# Nanobody Recognition of the Exosporium Leader Peptide Surface

The exosporium leader peptide of Bacillaceae presents a nanobody with a mixed surface. Phenylalanines and leucines dominate it, on a strand and on the loops beside it, and these reward nonpolar contact. Between them lie serines, threonines, a glutamine, a glutamate and exposed backbone, all of which prefer polar partners. A binder must therefore cover greasy side chains without leaving the polar groups unanswered.

Target sequence: MVTVKSFSFNEAAIGSFSLPLTLPAGQEFFLTSIIASNIAPGDQLKFDGTIGWSVNAVLPGLAELIIRIRRGSSTGPVVFETSDNLFLSVNLGGSLLGNITTSVNHAEIAQVGTPTSETYFLTARFQNLLNIGTTSIVGPVHFSGTVYGP

Starting nanobody: QVQLVESGGGLVQAGGSLRLSCAASGRTDSIKAMGWFRQAQGKEREFVATIFLRQGNTYYTNSVKGRFTISRDDATNTVYLQMNSLKPEDTAIYYCAARRSDSVLGPTLSEEYDYWGQGTQVTVSS

Predicted complex (target, then binder):
Amino acid sequence: MVTVKSFSFNEAAIGSFSLPLTLPAGQEFFLTSIIASNIAPGDQLKFDGTIGWSVNAVLPGLAELIIRIRRGSSTGPVVFETSDNLFLSVNLGGSLLGNITTSVNHAEIAQVGTPTSETYFLTARFQNLLNIGTTSIVGPVHFSGTVYGP
Amino acid sequence: QVQLVESGGGLVQAGGSLRLSCAASGRTDSIKAMGWFRQAQGKEREFVATIFLRQGNTYYTNSVKGRFTISRDDATNTVYLQMNSLKPEDTAIYYCAARRSDSVLGPTLSEEYDYWGQGTQVTVSS
């Protein structure tokens, strides 16, 4: 049986003033962060994230969202990386629009020697193999962290 | 502690130009983005523009896109707002603001900014 020692989250909802947000491909952007508190050696950490994103393209192609969790700062060590893809294959009478919500989950065992809290940063980078359109975060953006102890 | 000082406001004819400056001093190493907000008499403060100091990306409210340009001088910790093709609707007190977060979410939200200047008046006559 594990106990929850801390839980925190941040969110930018669909329709919030900061969204939608068009971002250039190829560059990593910091979205949001959470503080994981009361960490002891051997504790379990669980991270959950949700990112709604879209592609508006004029040619068929592959768009990719690369998602990372970084520790300590928005450029700190990567503790988790994953990606999701949209393939836009057919132009049926206009521009190609893809829209997807990507969910990420990550768990790890805390390998701390001393710190009792740590900030974790959710980042995103669009990869657009042929530079064939625009990529946007449309929301939601939700990121949470949970610390479990014995 | 960060202090922000605006300058460059004034009276200008419609169609004219002004350049606002915002000099940051104090513990500026924590500042990740700087921007401008404005408040017309009787209205709520609204976002105008922001620039991220590390990556250089910029955001503008729709009504100023193509007319206003935000830029920076890292050597002097100064941010500029070049305002061209000014309209009477641009009349407002312009506030410089700075935030400690480099998140690309929330740069348009005044509550995301940690430090504020005292404001400079811009008046555009018809």
């Amino acid at each position: 049986m594990v106990t929850v020692k801390s839980f925190s989250f941040n969110e930018a909802a669909i329709g919030s003033f900061s969204l939608p947000l068009t971002l250039p491909a190829g560059q990593e952007f910091f979205l949001t962060s959470i503080i994981a508190s009361n960490i002891a050696p051997g504790d379990q950490l669980k991270f959950d994230g949700t990112i709604g994103w879209s592609v508006n393209a004029v040619l068929p192609g592959l768009a990719e969202l690369i998602i990372r969790i970084r520790r300590g700062s928005s450029t700190g060590p990567v503790v988790f990386e994953t990606s999701d893809n949209l393939f836009l294959s057919v132009n049926l009478g206009g521009s190609l629009l893809g829209n997807i919500t990507t969910s990420v989950n990550h768990a790890e065992i805390a390998q701390v020697g001393t710190p009792t809290s740590e900030t974790y940063f959710l980042t995103a980078r669009f990869q657009n193999l042929l530079n064939i359109g625009t990529t946007s975060i449309v929301g939601p953006v939700h990121f949470s962290g949970t610390v479990y102890g014995p | 502690q960060v202090q922000l000082v605006e300058s460059g406001g004034g009276l200008v004819q419609a169609g004219g130009s002004l350049r606002l400056s915002c000099a940051a001093s104090g513990r500026t190493d924590s500042i990740k983005a700087m921007g401008w907000f404005r408040q017309a008499q009787g209205k709520e403060r609204e976002f105008v523009a922001t620039i991220f100091l590390r990556q250089g990306n910029t955001y503008y409210t729709n009504s100023v896109k193509g007319r206003f340009t935000i830029s920076r001088d890292d050597a002097t910790n100064t941010v500029y707002l070049q305002m061209n093709s000014l309209k009477p609707e641009d009349t407002a007190i312009y506030y410089c603001a700075a935030r400690r977060s480099d998140s690309v979410l929330g740069p348009t939200l005044s509550e995301e900014y940690d430090y504020w200047g005292q404001g400079t008046q811009v008046t555009v006559s018809s």

Residues are numbered sequentially along each chain. The structures are models, and whether each change helped or hurt binding was forecast by computation, with no measurement to confirm it. Each round was compared with the current lead, the best design so far.

In the starting model, two nanobody loops carried the interface. CDR2 used Gln55, Asn57 and Tyr59 against target Phe29, Glu28 and Leu21. CDR3 ran from Asp102 to Leu109 along target Phe30 and Leu31 and down to Phe17.

## CDR2 and the Flanks of CDR3

The first round combined Asn57→Asp in CDR2 with Leu109→Ala in CDR3. The pair was predicted to bind worse, so the starting design remained the current lead. Asn57 had packed on target Phe29 and Leu109 on target Phe17; the variant had no reliable modelled pose in which to trace either contact. One likely factor is the negative charge that Asp57 would bring to an aromatic ring. The share due to Ala109 is unknown.

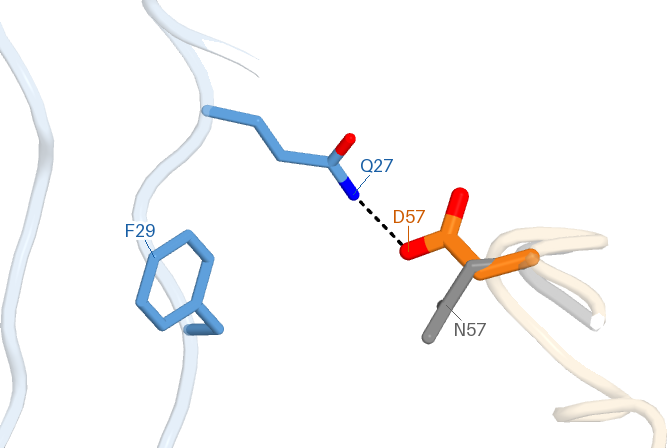
Asn57→Asp, with the old side chain in gray, the new one in orange and target residues Gln27 and Phe29 in blue. In every panel, a dashed line is a polar contact in that particular model; the description keeps to bonds found in a majority of the models.

The second round joined Thr58→Glu in CDR2 to Glu112→Gly near the end of CDR3. It too was predicted to bind worse, and the lead stood. Neither original residue had a steady contact with the target, and the model could not place the variant with confidence. The contacts therefore offer no explanation.

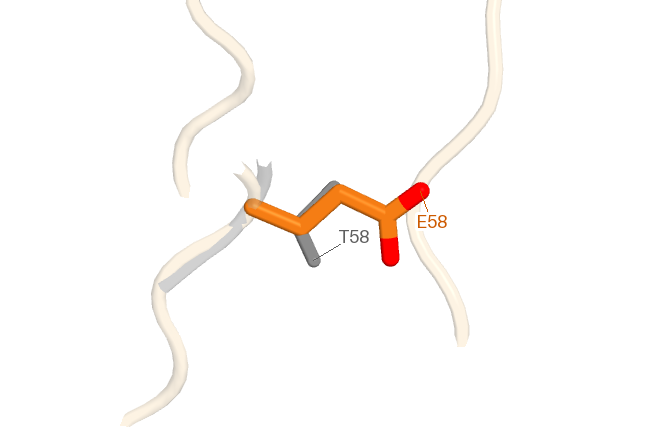
Thr58→Glu, laid onto the earlier design's pose, with no target residue close enough to be drawn.

Thr58→Glu returned in the third round, now with Asp102→Glu in CDR3. This design was predicted to bind about as well as the current lead, which was kept. Asp102 had packed on target Phe30 and hydrogen-bonded to target Ser74; Glu102 only grazed both. Glu58, like Thr58, made no steady contact. Keeping the acid at 102 may have helped offset the looser contact.

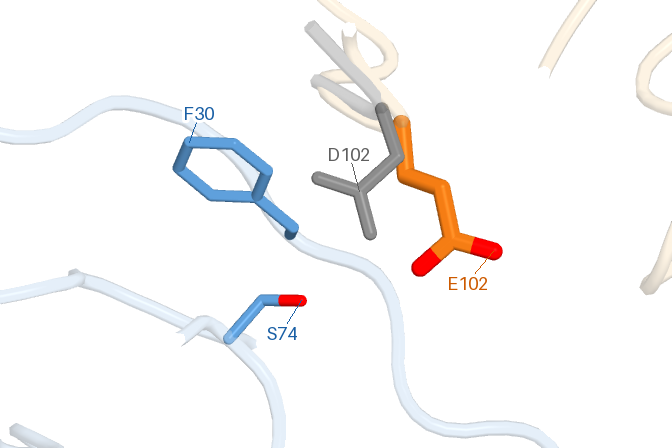
Asp102→Glu beside target residues Phe30 and Ser74.

## CDR3 Against the Central Strand

The fourth round paired Tyr59→Phe in CDR2 with Leu105→Tyr in CDR3. The prediction was worse binding, and the lead did not change. Tyr59 had packed on target Leu21, and Leu105 on target Leu31 and Val141. No trustworthy pose emerged for the replacements. The larger ring at 105 may have been hard to fit where leucine had sat.

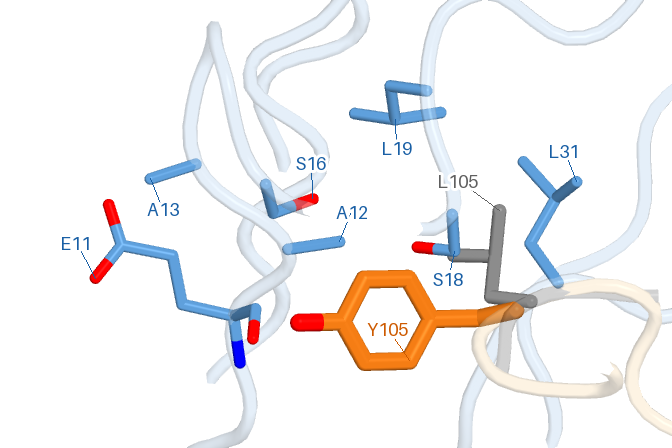
Leu105→Tyr, laid onto the earlier design's pose, near target residues Ala12, Leu19 and Leu31.

Next came Ser103→Gly plus Gly106→Ser, both in CDR3. Together they were predicted to bind worse than the current lead, which was retained. Ser103 had packed on target Phe30, and its side chain had hydrogen-bonded to the backbone of target Leu31. Glycine has no side chain to make that bond, a plausible reason for the loss. Gly106 had made only slight contact with target Ser18, and the variant's own pose was uncertain.

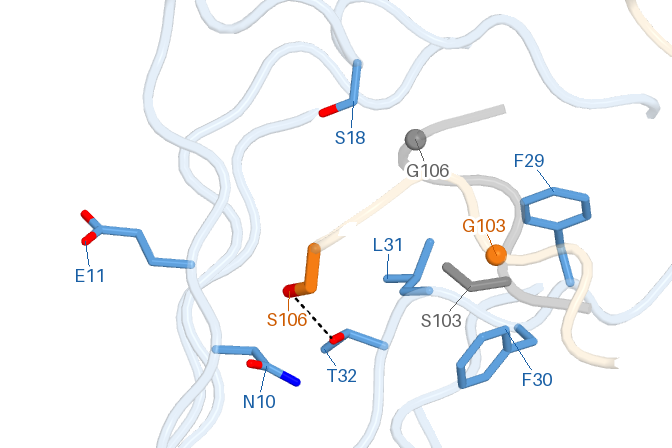
Ser103→Gly and Gly106→Ser among target residues Ser18, Phe30 and Leu31.

The sixth round changed the same two positions as the fourth, with Tyr59→Thr plus Leu105→Phe. Binding was again predicted to be worse, leaving the lead in place. The contacts at stake were the same: Tyr59 on target Leu21, and Leu105 on target Leu31 and Val141. The new arrangement could not be modelled reliably. Phenylalanine is nonpolar, as leucine is, so its greater size is the likelier difficulty at 105, although Thr59 also gave up an aromatic ring.

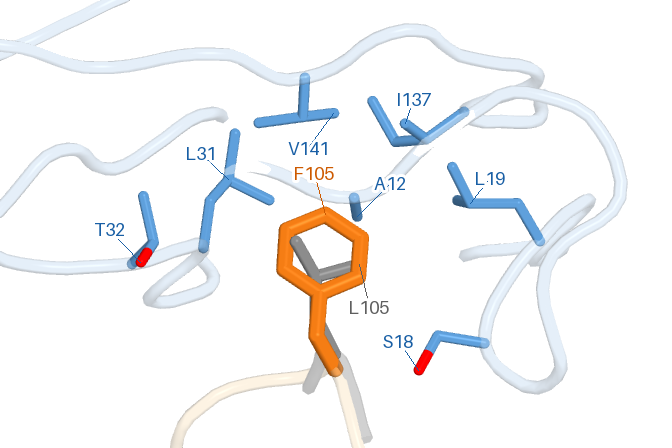
Leu105→Phe near target residues Leu19, Leu31 and Val141.

In the seventh round, Ser103→Thr was combined with Thr108→Asn, also in CDR3. The double mutant was predicted to bind worse, and the current lead carried on. Thr103 kept a hydroxyl but added bulk, which may have crowded the site facing target Phe30 and Leu31. Thr108 had made only faint contact with target Phe17 and Ser18. With no dependable pose for the variant, the two effects cannot be separated.

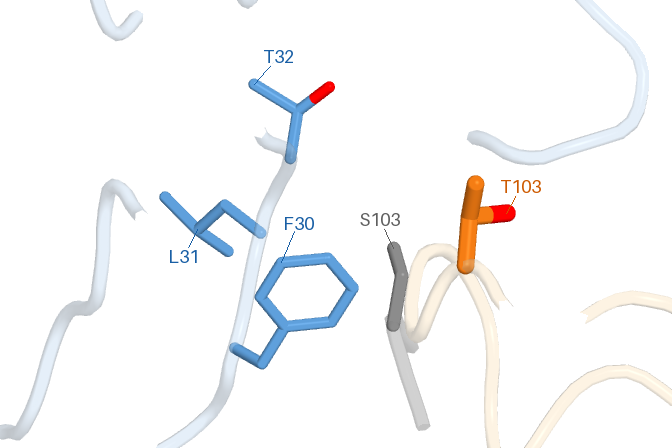
Ser103→Thr near target residues Phe30, Leu31 and Thr32.

The eighth round made two CDR3 residues into methionine: Asp102→Met plus Thr108→Met. Worse binding was predicted, and the lead was unchanged. Asp102 had held target Ser74 through a hydrogen bond while packing on target Phe30. Methionine's nonpolar side chain would not be expected to replace that bond. Thr108 had done little at the interface, and where Met108 would settle was unclear from the model.

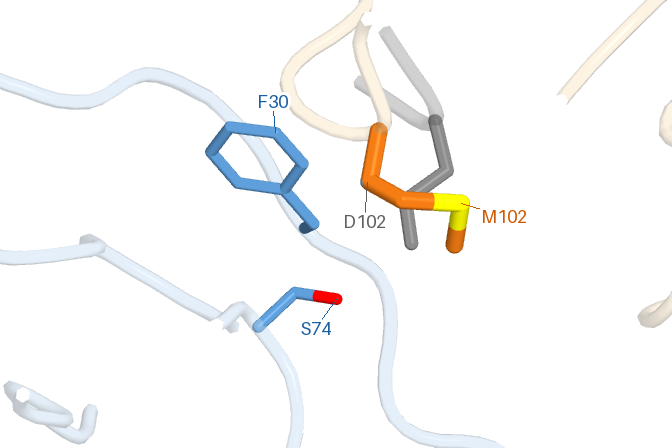
Asp102→Met, laid onto the earlier design's pose, beside target residues Phe30 and Ser74.

## The CDR3 Turn and the Leucine Loop

The ninth round introduced Pro107→Met plus Glu112→Gly in CDR3. This design was predicted to bind far better and became the current lead. Pro107 had made no steady contact, whereas Met107 packed on target Leu21, a natural match between nonpolar side chains. Position 112 stayed clear of the target before and after. In CDR2, Gln55 gave up target Phe29 and the backbone of Glu28 for target Thr75, Asn57 gained target Gln27, and Tyr59 moved from target Leu21 to Leu23. The pair was not separated, so neither mutation can claim the predicted gain alone.

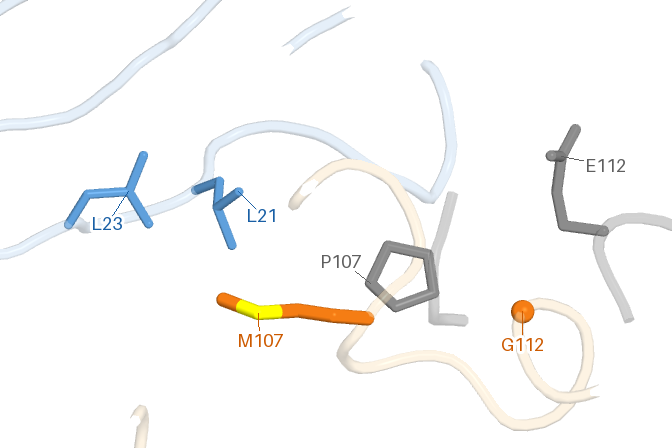
Pro107→Met and Glu112→Gly, with target residues Leu21 and Leu23.

From this new lead, the tenth round combined Thr58→Glu, Val104→Gly and Met107→Phe. The triple mutant was predicted to bind far worse and was not carried forward. In CDR3, Val104 had packed on target Leu21, Leu23 and Phe29 while its backbone paired with that of target Phe30. Glycine would remove the nonpolar side chain from that cluster, a probable part of the loss. Met107 had packed on target Leu21, and Thr58 had only brushed target Gln27. None of the three replacements could be placed confidently.

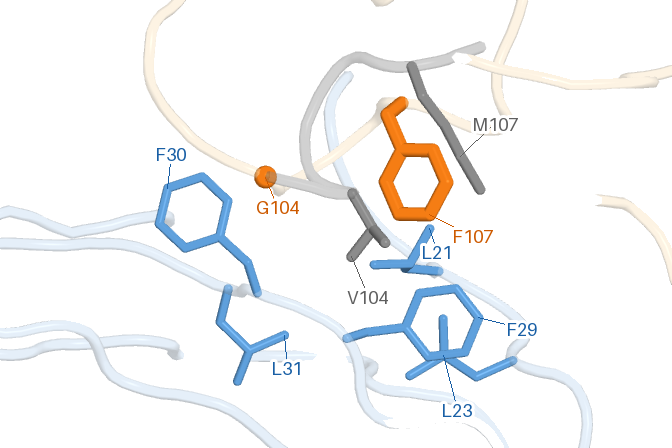
Val104→Gly and Met107→Phe near target residues Leu21, Leu23, Phe29 and Phe30.

The eleventh round brought Asp102→Glu together with Thr108→Tyr. It was predicted to bind better, and the double mutant became the current lead. Glu102 kept both of its predecessor's contacts, packing on target Phe30 and hydrogen-bonding to target Ser74. Thr108 had hardly met target Leu21; Tyr108 packed on it, and its side chain hydrogen-bonded to the backbone of target Thr22. Tyrosine's mix of aromatic and polar character probably suited this stretch. Leu105 also gained target Leu19, while Gln55 lost target Thr75 and Leu109 lost target Ser18.

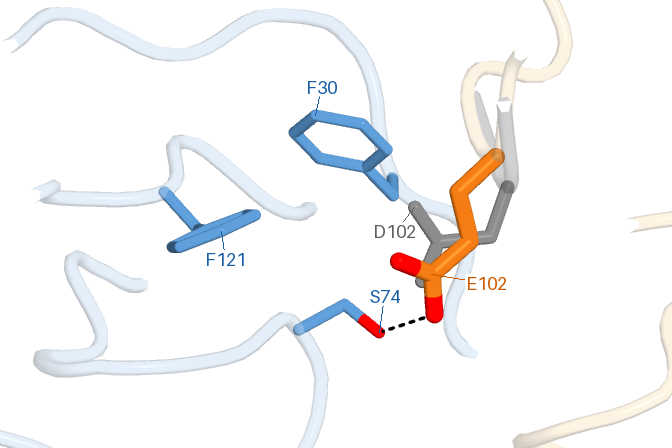
Asp102→Glu near target residues Phe30, Ser74 and Phe121.

Tyr59→Trp and Tyr108→Lys made up the twelfth round. The pair was predicted to bind far worse, so the lead stayed put. Trp59 exchanged target Leu23 and Pro24 for Leu21 and Phe29. Lys108 lost the packing on target Leu21 and hydrogen-bonded to the backbone of target Pro20 instead of Thr22. The whole pose shifted, and CDR2 residues Arg54, Gln55 and Asn57 lost contacts with target Thr75, Ser74 and Gln27. The loss of an aromatic side chain at 108 may have contributed.

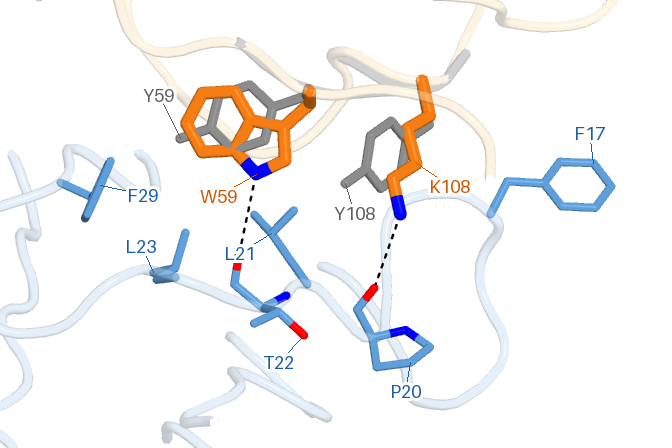
Tyr59→Trp and Tyr108→Lys, with the old binder laid onto the new pose, near target residues Leu21, Thr22, Leu23 and Phe29.

## The Polar Row of CDR2 and Ser103

The thirteenth round held two CDR2 mutations, Gln55→Ser plus Asn57→Ile. Far worse binding was predicted, and the current lead was kept. Gln55 had hydrogen-bonded to target Ser74, but the shorter Ser55 made no steady contact. Asn57 had packed on target Gln27 and bonded through its side chain to the backbone of target Glu28; Ile57 merely skimmed both residues. Isoleucine's side chain cannot hydrogen-bond, which fits the weaker hold at 57. Arg54 and Leu105 also lost packing on target Thr75 and Leu19.

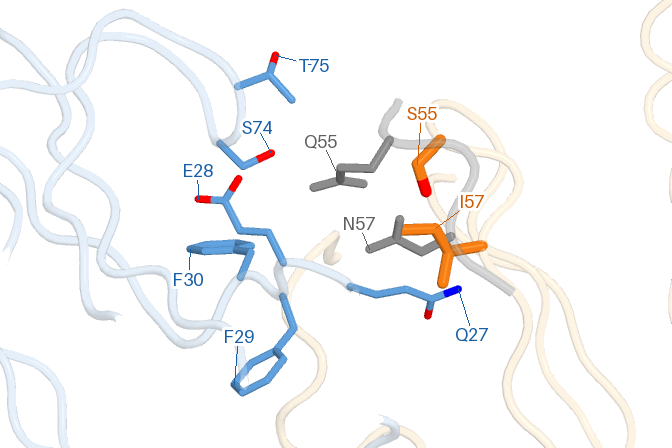
Gln55→Ser and Asn57→Ile near target residues Gln27, Glu28, Ser74 and Thr75.

The fourteenth round put Tyr59→Asn with Ser103→Thr. This combination was predicted to bind far worse and was set aside. Tyr59 had packed on target Leu23 and Pro24, and asparagine, small and polar, is a poor substitute for an aromatic ring there. Ser103 had been hydrogen-bonding to the backbone of target Phe30 and Leu31 while packing on Phe30. What Thr103 did instead is unknown, since the variant's pose was unreliable.

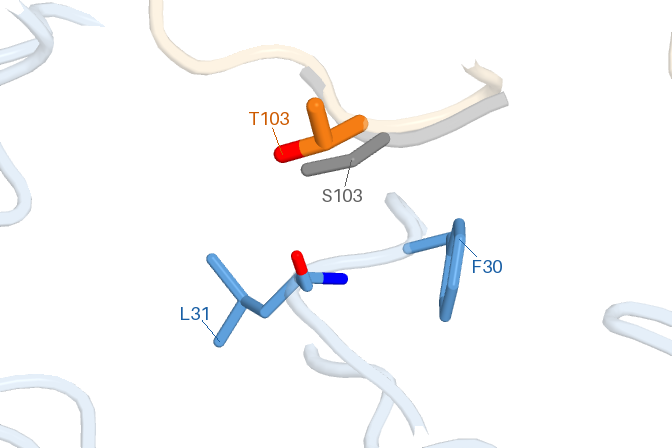
Ser103→Thr, laid onto the earlier design's pose, beside target residues Phe30 and Leu31.

Three CDR3 mutations formed the fifteenth round: Ser103→Leu, Tyr108→Arg and Leu109→Tyr. They were predicted to bind far worse, and the lead held. Leucine lacks the hydroxyl with which Ser103 had reached the backbone of target Phe30 and Leu31, a likely contributor. Also at risk were Tyr108's contacts with target Leu21 and Thr22 and Leu109's packing on target Phe17. The model settled on no clear replacement for any of them.

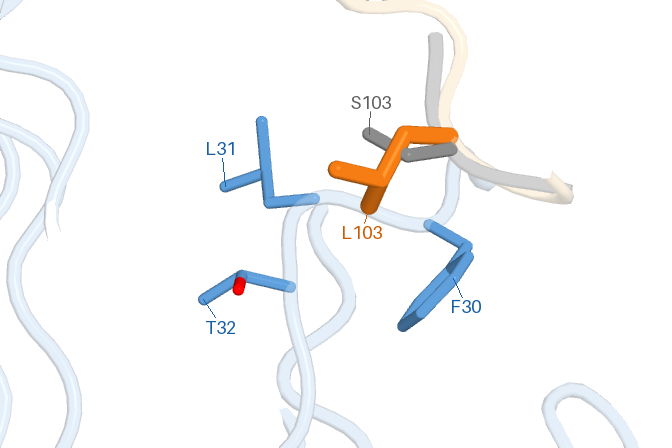
Ser103→Leu, laid onto the earlier design's pose, near target residues Phe30, Leu31 and Thr32.

The sixteenth round matched Thr58→Tyr in CDR2 with Ser103→Tyr in CDR3. Binding was predicted to be far worse, and the current lead survived. Thr58 had used its backbone to hydrogen-bond with target Gln27. Tyr103 retains a hydroxyl but is much larger than serine, so crowding against target Phe30 and Leu31 is a reasonable suspicion. An uncertain pose left that unresolved.

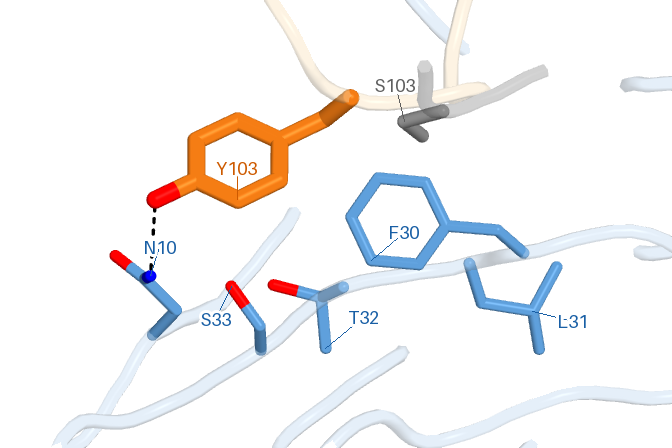
Ser103→Tyr near target residues Phe30, Leu31 and Thr32.

## The Edges and Center of the Interface

The seventeenth round gathered Arg54→Gly and Thr58→Glu in CDR2 with Leu109→Ser in CDR3. The triple mutant was predicted to bind better and became the current lead. The mutated positions do not explain this: Gly54 lost Arg54's packing on target Thr75, Glu58 only touched target Gln27 where Thr58's backbone had bonded, and Ser109 still packed on target Phe17. The additions came from unchanged residues. Gln55 traded its hydrogen bond to target Ser74 for packing on Thr75, and Leu105 gained target Ala12 and Ser18. Which mutation mattered most cannot be told.

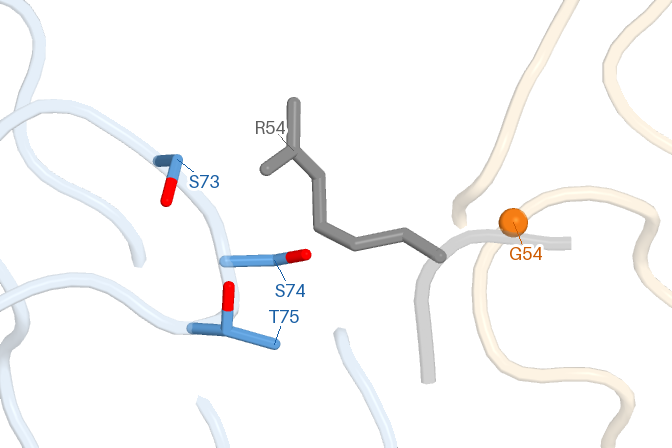
Arg54→Gly near target residues Ser73, Ser74 and Thr75.

The eighteenth round altered three neighbors in CDR3: Val104→Phe, Leu105→Phe and Gly106→Tyr. It was predicted to bind far worse, and the lead was retained. Val104 had packed on target Leu21 and Phe29, Leu105 on target Ala12, Ser18, Leu19 and Leu31, and the backbones of 104 and 106 had paired with those of target Phe30 and Ser18. Three bulkier side chains in a row probably could not be accommodated there, although no firm pose was available to show it.

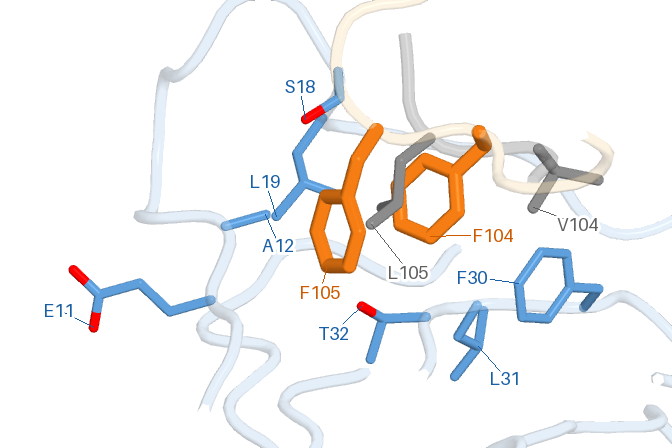
Val104→Phe and Leu105→Phe near target residues Ala12, Leu19, Phe30 and Leu31.

The best design overall was therefore the lead from the seventeenth round, carrying Arg54→Gly, Thr58→Glu, Asp102→Glu, Pro107→Met, Thr108→Tyr, Leu109→Ser and Glu112→Gly. It was predicted to bind far better than the starting nanobody, and its interface was modelled with confidence.

Best design: QVQLVESGGGLVQAGGSLRLSCAASGRTDSIKAMGWFRQAQGKEREFVATIFLGQGNEYYTNSVKGRFTISRDDATNTVYLQMNSLKPEDTAIYYCAARRSESVLGMYSSEGYDYWGQGTQVTVSS

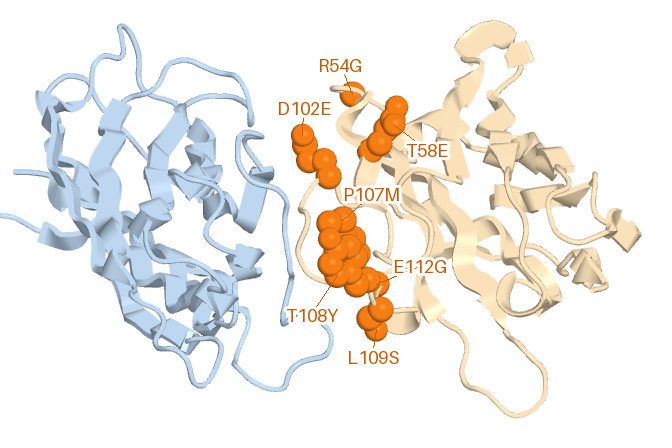
The whole complex, with the target in pale blue, the nanobody in pale orange and the side chains that differ from the start as orange spheres.

## What This Target Wants from a Binder

The predictions favored a compact CDR3 center. Val104 and Leu105 supplied modest nonpolar side chains to the target's leucines and phenylalanines, while Ser103 supplied a small hydroxyl to the strand backbone. Every replacement tried at these positions, and at Gly106, appeared in a design predicted to bind worse. Because each had partners, the case for leaving them alone is strong but not isolated.

Around that center, the predictions favored an acid at 102 that reaches target Ser74, a flexible nonpolar side chain such as Met107 near target Leu21, and a tyrosine at 108 that meets both Leu21 and the backbone of Thr22. Lysine and arginine at 108 occurred only in designs predicted to be far worse. In CDR2, Tyr59 was best kept, as were the polar side chains of Gln55 and Asn57, with the same caution about combined changes.

The edges gave less certain lessons. Glu58 and Gly112 appeared in both better and worse predictions, so their value seems to depend on context. Ser109 belonged to a design predicted to improve, whereas Ala109 and Tyr109 did not, and Gly54 was tried only once, in company. The clearest things to avoid were extra bulk along 103 to 106 and the loss of polar groups that answer the target's backbone.